The starting design was an 84-residue minibinder directed at a metal-binding protein from Pseudomonadota.

Target sequence: MSRNRLIKCLSGGLLAAYSLSALAAPTIDVHSDPNCGCCSDWVAHLEEAGFDVNHHRDGDVRAIKMANGVSPELASCHTALVDGYVIEGHVPASDIKRLLEERPDVVGLTVPGMPHGSPGMETGRVDDYAVLSWTRNDSPPAIFSEYTQ

Starting binder: QLTIEELKEEIKKYFGYEPEKVFQDENYVIFRVEKDNGTVVYVVFSKKEGYGSNSFMAYYVPEGMTDEEAVEYILEQLRYSESR

Backbone model:
């Protein structure tokens, strides 16, 4: 007679397989001046990509940049916050999704200025630009993504 | 409102180099910063009510531009954003 028929309880570790659902769309808090049209166009780009966006037009954007480590070298027209990351300027939604998936040890991402062809700057001209990441230390910003013609 | 001298002092504290004002109108001041390694950045300060007011933006322009060309390149982007 097989000895195994009495030992069903010994064969089991109960492993609960937790299926993580597809990530919920995180909320992005965007801070801009009231009349920044390209900032509003960027917000629309994020919403189309599935983000929930709170767009704040009444804050002190300079103070928000300073409080979040956005130095003049990194600065653009708007500053956004998502899941403890800073998103400065016209960063493509795909790079924000990659940032939130990979969760590198950085302060955030920036696209300095308002490059032609970046999200919200669809001027009819497309120039090369990069998405940079930065840290709190003195290391120079690093390339996170490049958009070349 | 920050004065030109106050703006230069803030830029110099961050970059470690003396900025040069290369453009000013009623809405914007643009400074050139050249680092020892030859890197040039243009720093825009907006005075425009309701559009980037009292904040900085950094621009890295295509290589080979004069300051006059870089200023016009930057102003094109600012005008687009303003017209939105």
């Amino acid at each position: 007679m097989s000895r195994n028929r009495l030992i069903k309880c010994l064969s089991g570790g109960l492993l609960a397989a937790y299926s993580l659902s597809a990530l919920a769309a995180p909320t992005i808090d965007v801070h801009s001046d009231p009349n920044c049209g390209c900032c509003s166009d960027w917000v629309a780009h994020l919403e189309e990509a599935g983000f929930d966006v709170n767009h704040h037009r009444d804050g002190d954007v300079r103070a928000i940049k300073m409080a979040n480590g956005v130095s003049p070298e990194l600065a653009s027209c708007h500053t956004a916050l998502v899941d403890g990351y800073v998103i400065e300027g016209h960063v493509p939604a795909s790079d924000i999704k990659r940032l939130l998936e990979e969760r590198p040890d950085v302060v955030g991402l920036t696209v300095p200025g308002m490059p032609h062809g970046s999200p919200g700057m669809e001027t009819g001209r497309v120039d090369d630009y990069a998405v940079l990441s930065w840290t709190r230390n003195d290391s120079p910003p690093a390339i996170f993504s490049e958009y070349t013609q | 409102q920050l004065t030109i001298e106050e703006l230069k002092e803030e830029i110099k504290k961050y970059f470690g180099y003396e900025p040069e004002k290369v453009f000013q109108d009623e809405n914007y001041v643009i400074f050139r910063v050249e680092k020892d390694n030859g890197t040039v950045v243009y720093v825009v300060f907006s005075k425009k009510e309701g559009y980037g007011s009292n904040s900085f933006m950094a621009y890295y322009v295509p290589e080979g531009m004069t300051d006059e060309e870089a200023v016009e390149y930057i102003l094109e982007q600012l005008r687009y954003s303003e017209s939105r």

None of these binders was made or assayed, so every structure and outcome is computed.

The binder's fourth strand lay along the target's loops, with Ala58 forming backbone hydrogen bonds to target Ala75 and Gly113. On one side, the binder's first helix set Tyr14 and Phe15 against target Pro72 and paired Glu10 with target Arg62. On the other, its second helix covered target Met114, His116 and Met121. Each variant was compared with the parent, the best design up to that point.

## Variant 1: Y51F

Binder loop residue Tyr51 rested on target Cys36. The Y51F variant was classed as preserving predicted affinity, and the parent was kept. Phenylalanine retained that contact and also reached target Met114, suggesting that the hydroxyl was dispensable.

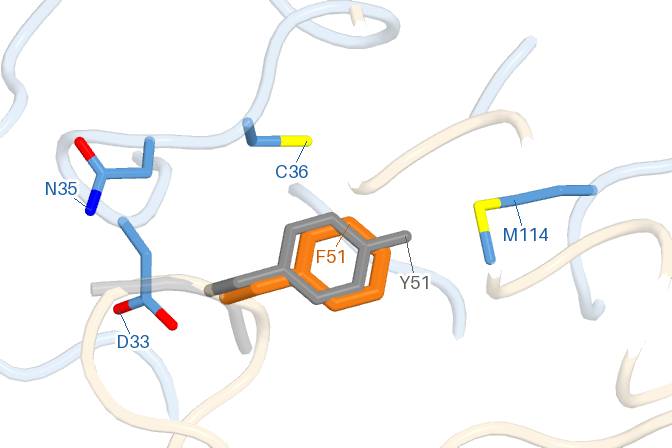
Y51F beside target Asp33, Asn35, Cys36 and Met114, with the old side chain gray, the new one orange and target residues blue. Only one of the repeated predictions is pictured each time, with dashes for its possible hydrogen bonds; the text follows the consensus of the predictions, so the two can differ.

## Variant 2: A58I

Besides making its backbone bonds, binder Ala58 touched target Glu73. The A58I substitution was expected to weaken binding and was dropped. Isoleucine packed against target Pro72 and Ala75, but the backbone bonds disappeared. Its branched side chain probably held the strand too far from the target.

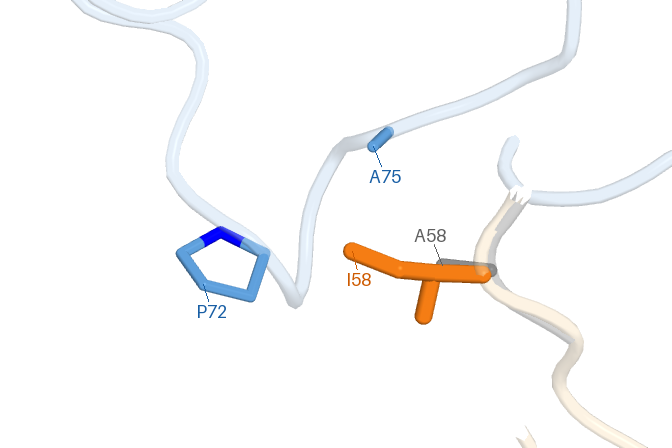
A58I with target Pro72 and Ala75, the old binder overlaid on the new pose.

## Variant 3: A58D

A58D put a charge in place of the same alanine next to target Glu73. It pushed predicted binding downward and was discarded. Aspartate touched only target Ala75; the backbone bonds were lost, as was binder Glu10's salt bridge. Crowding was again plausible, perhaps compounded by repulsion from Glu73.

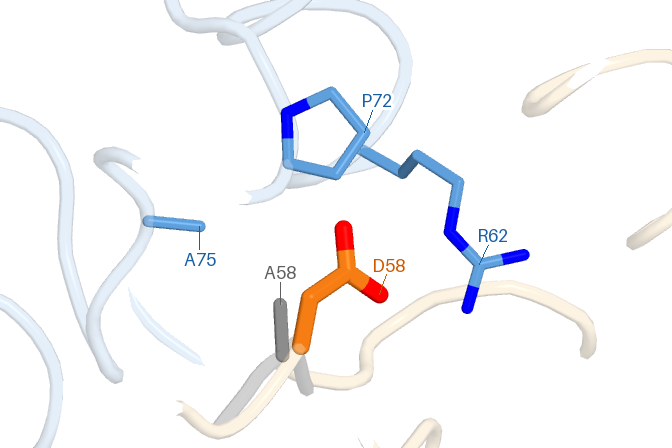
A58D with target Arg62, Pro72 and Ala75, the old binder overlaid on the new pose.

## Variant 4: A58Y

A58Y introduced an aromatic ring where binder Ala58 met target Ala75 and Gly113. This variant bound less well in the model, so alanine stayed. Tyrosine reached target Lys65 and Ala75 but forfeited the backbone bonds. Three chemically different replacements had now done so, pointing to size as the common problem.

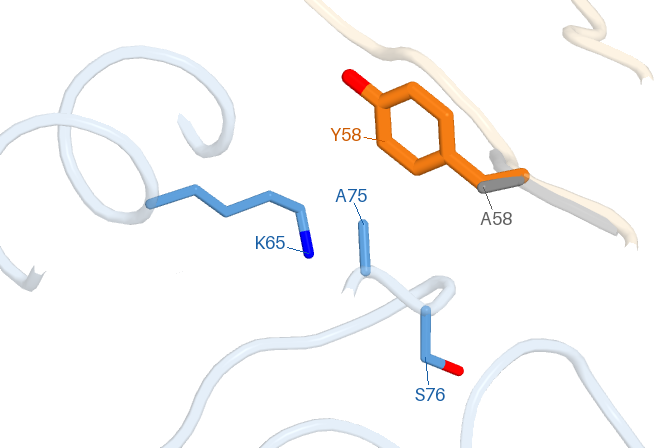
A58Y with target Lys65, Ala75 and Ser76, the old binder overlaid on the new pose.

## Variant 5: F56Y

Phe56, in the binder's fourth strand, lay against target Arg62 and Pro72. With F56Y, the binder was predicted to grip more tightly, and this variant became the parent. Tyrosine kept both contacts, added target Lys65 and Ala75, and hydrogen-bonded to the backbone of target Val70. The hydroxyl probably anchored a ring that already suited the site.

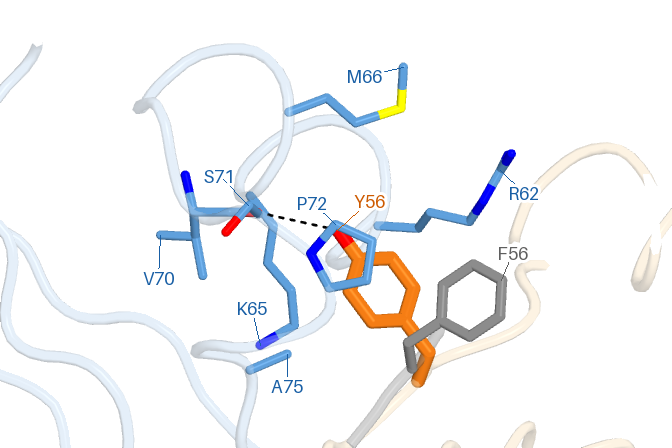
F56Y among target Arg62, Lys65, Val70, Pro72 and Ala75.

## Variant 6: S53Y

In the new parent, binder loop residue Ser53 touched target Asp60. S53Y was rated neutral for predicted affinity and was not adopted. The tyrosine found no lasting partner, while binder Ser81 gained a hydrogen bond to the backbone of target Cys38. The serine's contact apparently mattered little.

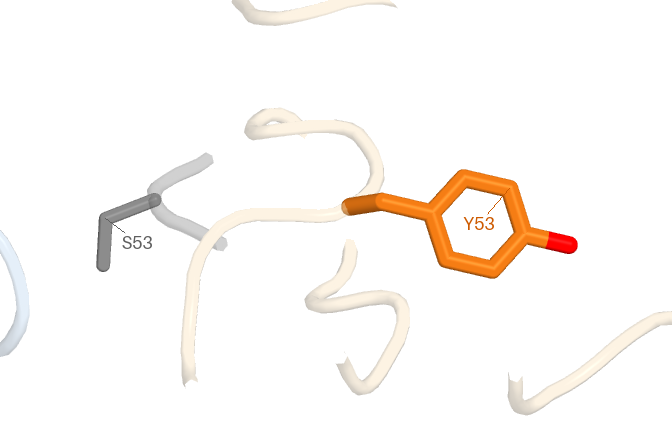
S53Y, with the old binder overlaid on the new pose and no target residue near enough to draw.

## Variant 7: S55N

Ser55, also in the binder's fourth strand, now hydrogen-bonded to target Asp33. S55N was expected to strengthen binding and was carried forward alongside F56Y. Asparagine preserved that bond, packed against target Asp33 and Val61, and added a hydrogen bond to the backbone of target Cys77. Its longer amide side chain seemed able to bridge both polar partners.

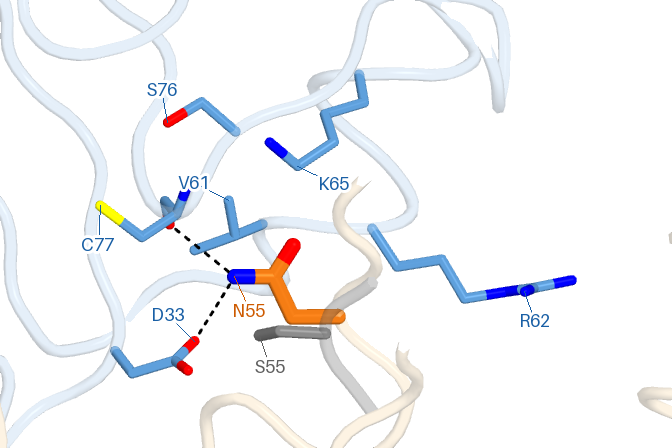
S55N with target Asp33, Val61 and Cys77.

## Variant 8: N54A

The neighboring binder residue, Asn54, only grazed target Arg62. N54A moved predicted binding downward and was rejected. Alanine grazed the same arginine, but binder Asn55 lost its bond to target Asp33, and binder Tyr14 lost its hold on target Glu73. Asn54 may therefore have helped position other interface residues.

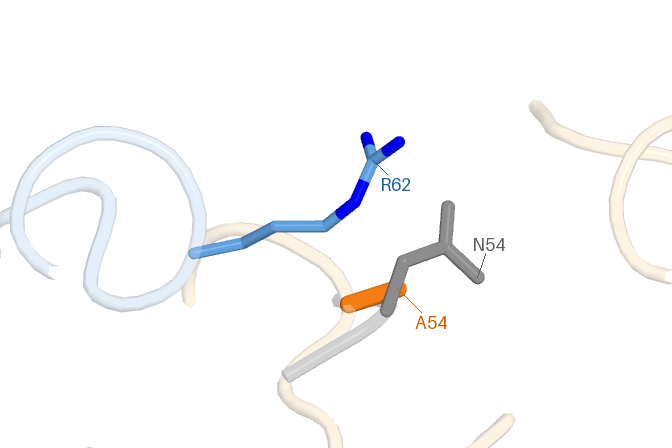
N54A near target Arg62.

## Variant 9: N55W

N55W replaced the binder asparagine that linked target Asp33, Val61 and Cys77. The modelled variant bound more weakly, and Asn55 was retained. Tryptophan still hydrogen-bonded to Asp33 but gave up the other two partners. The bulky indole was probably unable to bridge the site as the compact amide had.

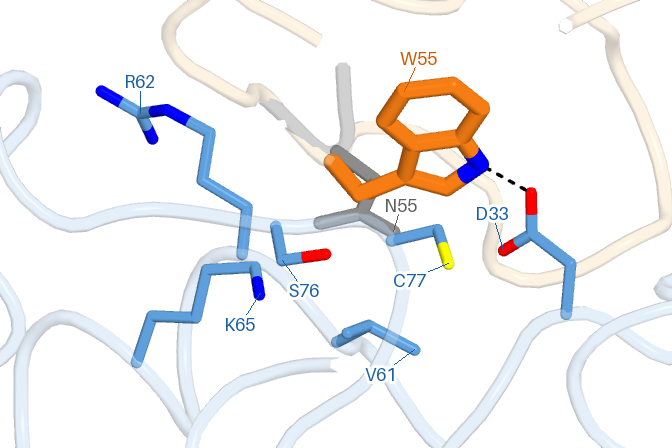
N55W with target Asp33, Val61 and Cys77.

## Variant 10: E10K

Glu10, in the binder's first helix, formed a salt bridge with target Arg62. Once E10K was made, the predicted grip was far looser, and the parent stood. Lysine put a positive charge beside the arginine, and binder Tyr14 lost its hydrogen bonds to target Ser71 and Glu73. Turning attraction into repulsion likely unsettled this side of the interface.

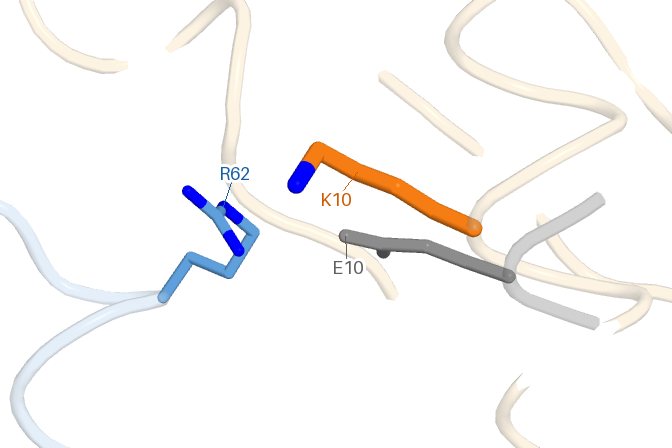
E10K beside target Arg62.

## Variant 11: Y59F

Tyr59, in the binder's fourth strand, packed against target Gly113. Y59F was classed as enhancing predicted affinity and joined F56Y+S55N in the parent. Phenylalanine touched both target Gly113 and Met114, although binder Met57 and Ser81 lost contact with the latter. Elsewhere, binder Tyr56 reached target Met66, and binder Gln77 bonded to the backbone of target Met114. Removing the hydroxyl may have let the ring settle better on this nonpolar patch.

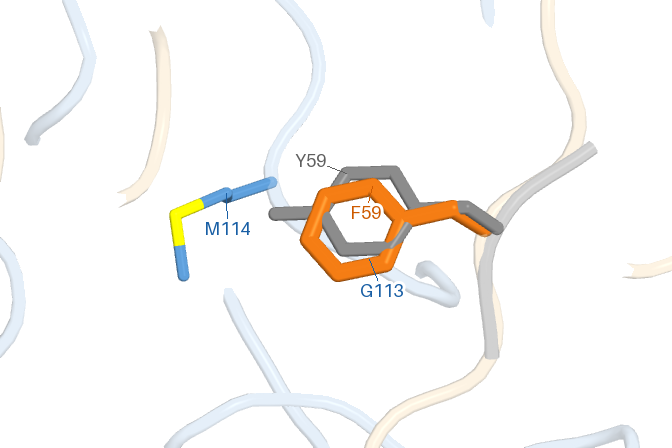
Y59F against target Gly113 and Met114.

## Variant 12: K48R

Binder loop residue Lys48 had no persistent contact with the target. K48R was expected to leave binding essentially unchanged, so lysine was kept. Arginine merely brushed target Asn35, as might be anticipated for a conservative exchange at the edge of an interface.

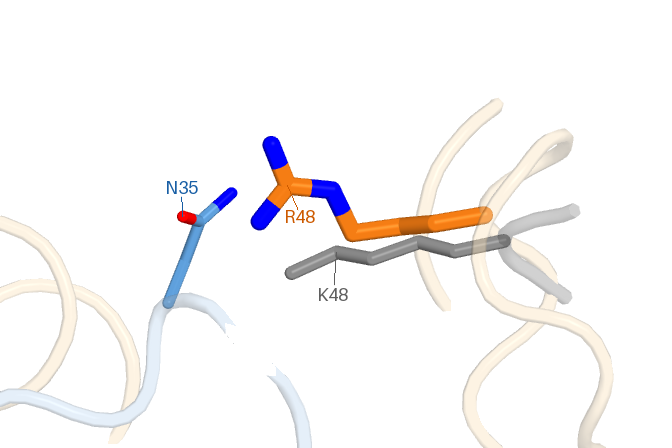
K48R near target Asn35.

## Variant 13: M57F

Binder strand residue Met57 lay on target Ser76 and Cys77. M57F shifted predicted binding downward and was set aside. Phenylalanine kept both contacts and added target Met114, while binder Tyr51 slipped off target Pro34. These changes did not clearly explain the result, though flexible methionine may have fitted better than a rigid ring.

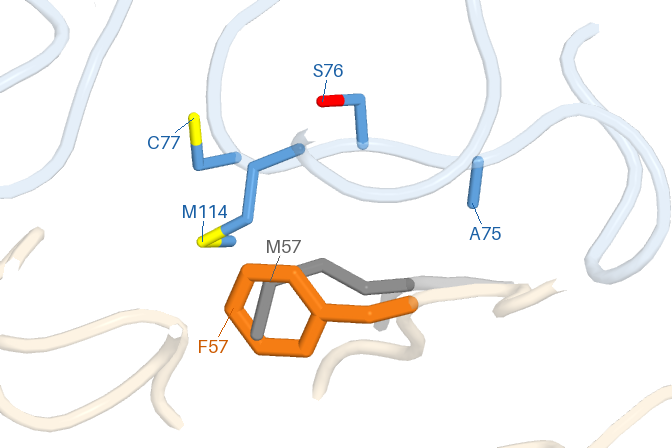
M57F with target Ser76, Cys77 and Met114.

## Variant 14: Q77A

Gln77, in the binder's second helix, touched target Met114, His116 and Met121 and hydrogen-bonded to the Met114 backbone. The Q77A variant bound about equally well in the model and did not replace the parent. Alanine scarcely reached the two methionines, while binder Ser81 gained a bond to the backbone of target Gly37. Either the glutamine contributed little or the new bond compensated.

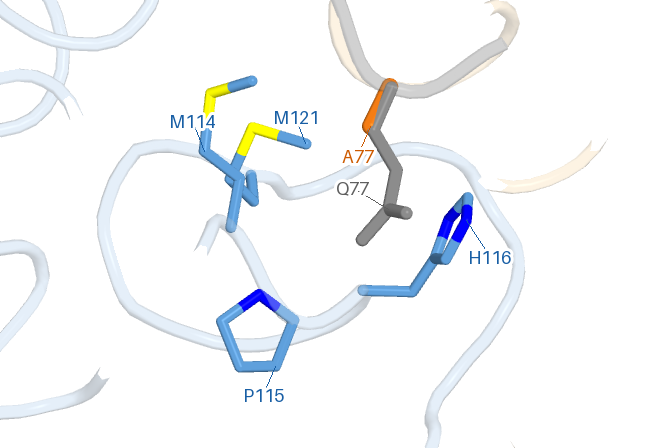
Q77A with target Met114, His116 and Met121.

## Variant 15: Y17K

Binder loop residue Tyr17 made no sustained target contact. With Y17K, the binder was predicted to hold the target more loosely, and the substitution was dropped. Lysine found no partner either, but binder Phe15 left target Pro72, and binder Tyr56 left target Lys65 and Met66. The original ring may have supported these residues from within the binder.

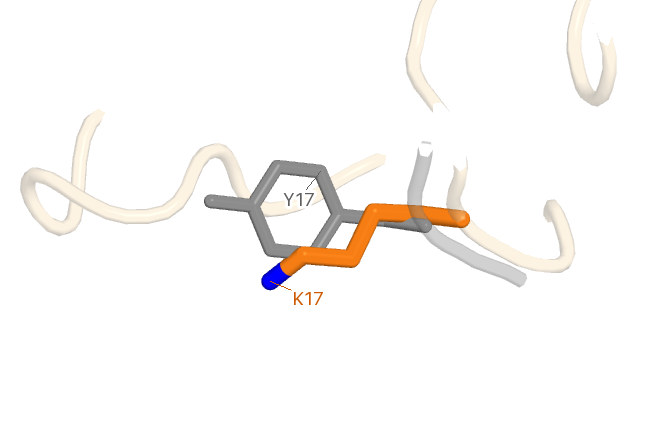
Y17K, with no target residue near enough to draw.

## Variant 16: F59M

F59M exchanged the binder ring lying on target Gly113 and Met114 for a flexible chain. It was rated as lowering predicted affinity, and Phe59 stayed. Methionine touched the same residues, although binder Tyr56 lost target Met66. Taken with the tyrosine comparison, this suggested that the site preferred a side chain both flat and nonpolar.

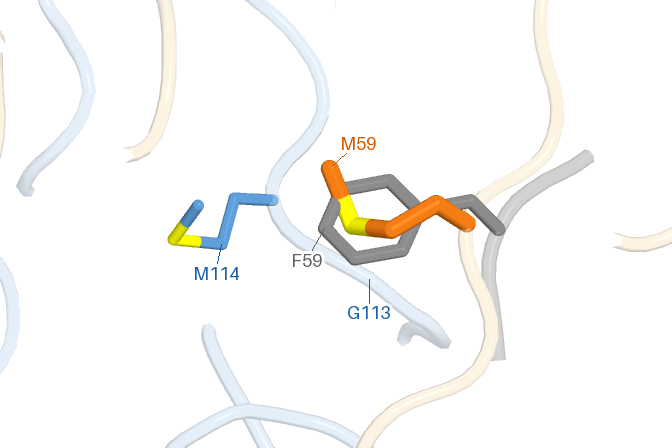
F59M against target Gly113 and Met114.

## Variant 17: Q77W

Q77W placed a large ring where binder Gln77 met target Met114, His116 and Met121. It was expected to weaken binding greatly and was discarded. Tryptophan kept His116 and Met121 but lost Met114; binder Tyr14 also lost its bond to target Glu73, and binder Tyr56 its contact with target Met66. Because alanine had been tolerated, excess bulk was a likelier cause than the missing glutamine hydrogen bond.

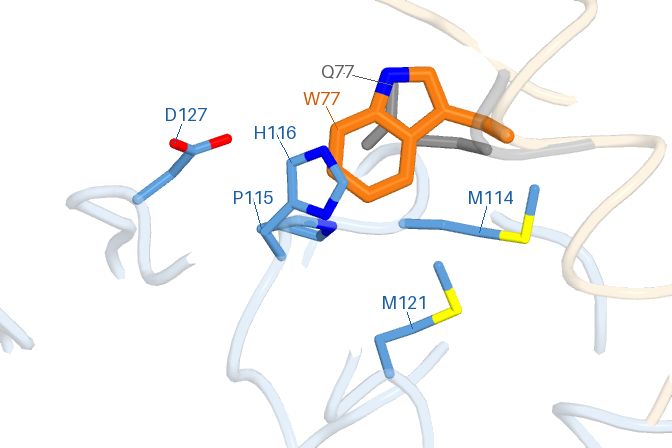
Q77W with target Met114, His116, Met121 and Asp127.

## The resulting design

The best design was S55N+F56Y+Y59F. It was predicted to bind far better than the starting design, and its interface was modelled with confidence.

Final binder: QLTIEELKEEIKKYFGYEPEKVFQDENYVIFRVEKDNGTVVYVVFSKKEGYGSNNYMAFYVPEGMTDEEAVEYILEQLRYSESR

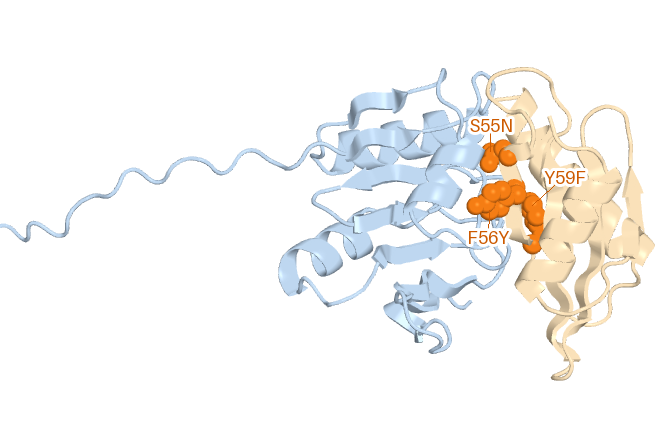
The whole final complex, with the target pale blue, the binder pale orange and side chains that differ from the start as orange spheres.

## What the target favored

The predictions favored a closely fitted fourth strand in the binder. Position 55 suited a compact amide bridging target Asp33 and Cys77, and position 56 a tyrosine bonding to the backbone of target Val70. Methionine was preferred to phenylalanine at 57. Position 58 needed to stay small, preserving backbone bonds to target Ala75 and Gly113, while 59 did best with a nonpolar aromatic ring on target Gly113 and Met114.

Around this strand, the models favored an acidic residue at binder position 10 opposite target Arg62, and retention of binder Tyr17 and Asn54 despite their minimal direct contact. Binder positions 48, 51 and 53 tolerated the substitutions tried, and 77 accepted alanine. The changes to avoid were bulk at 55, 58 or 77 and, especially, positive charge facing target Arg62.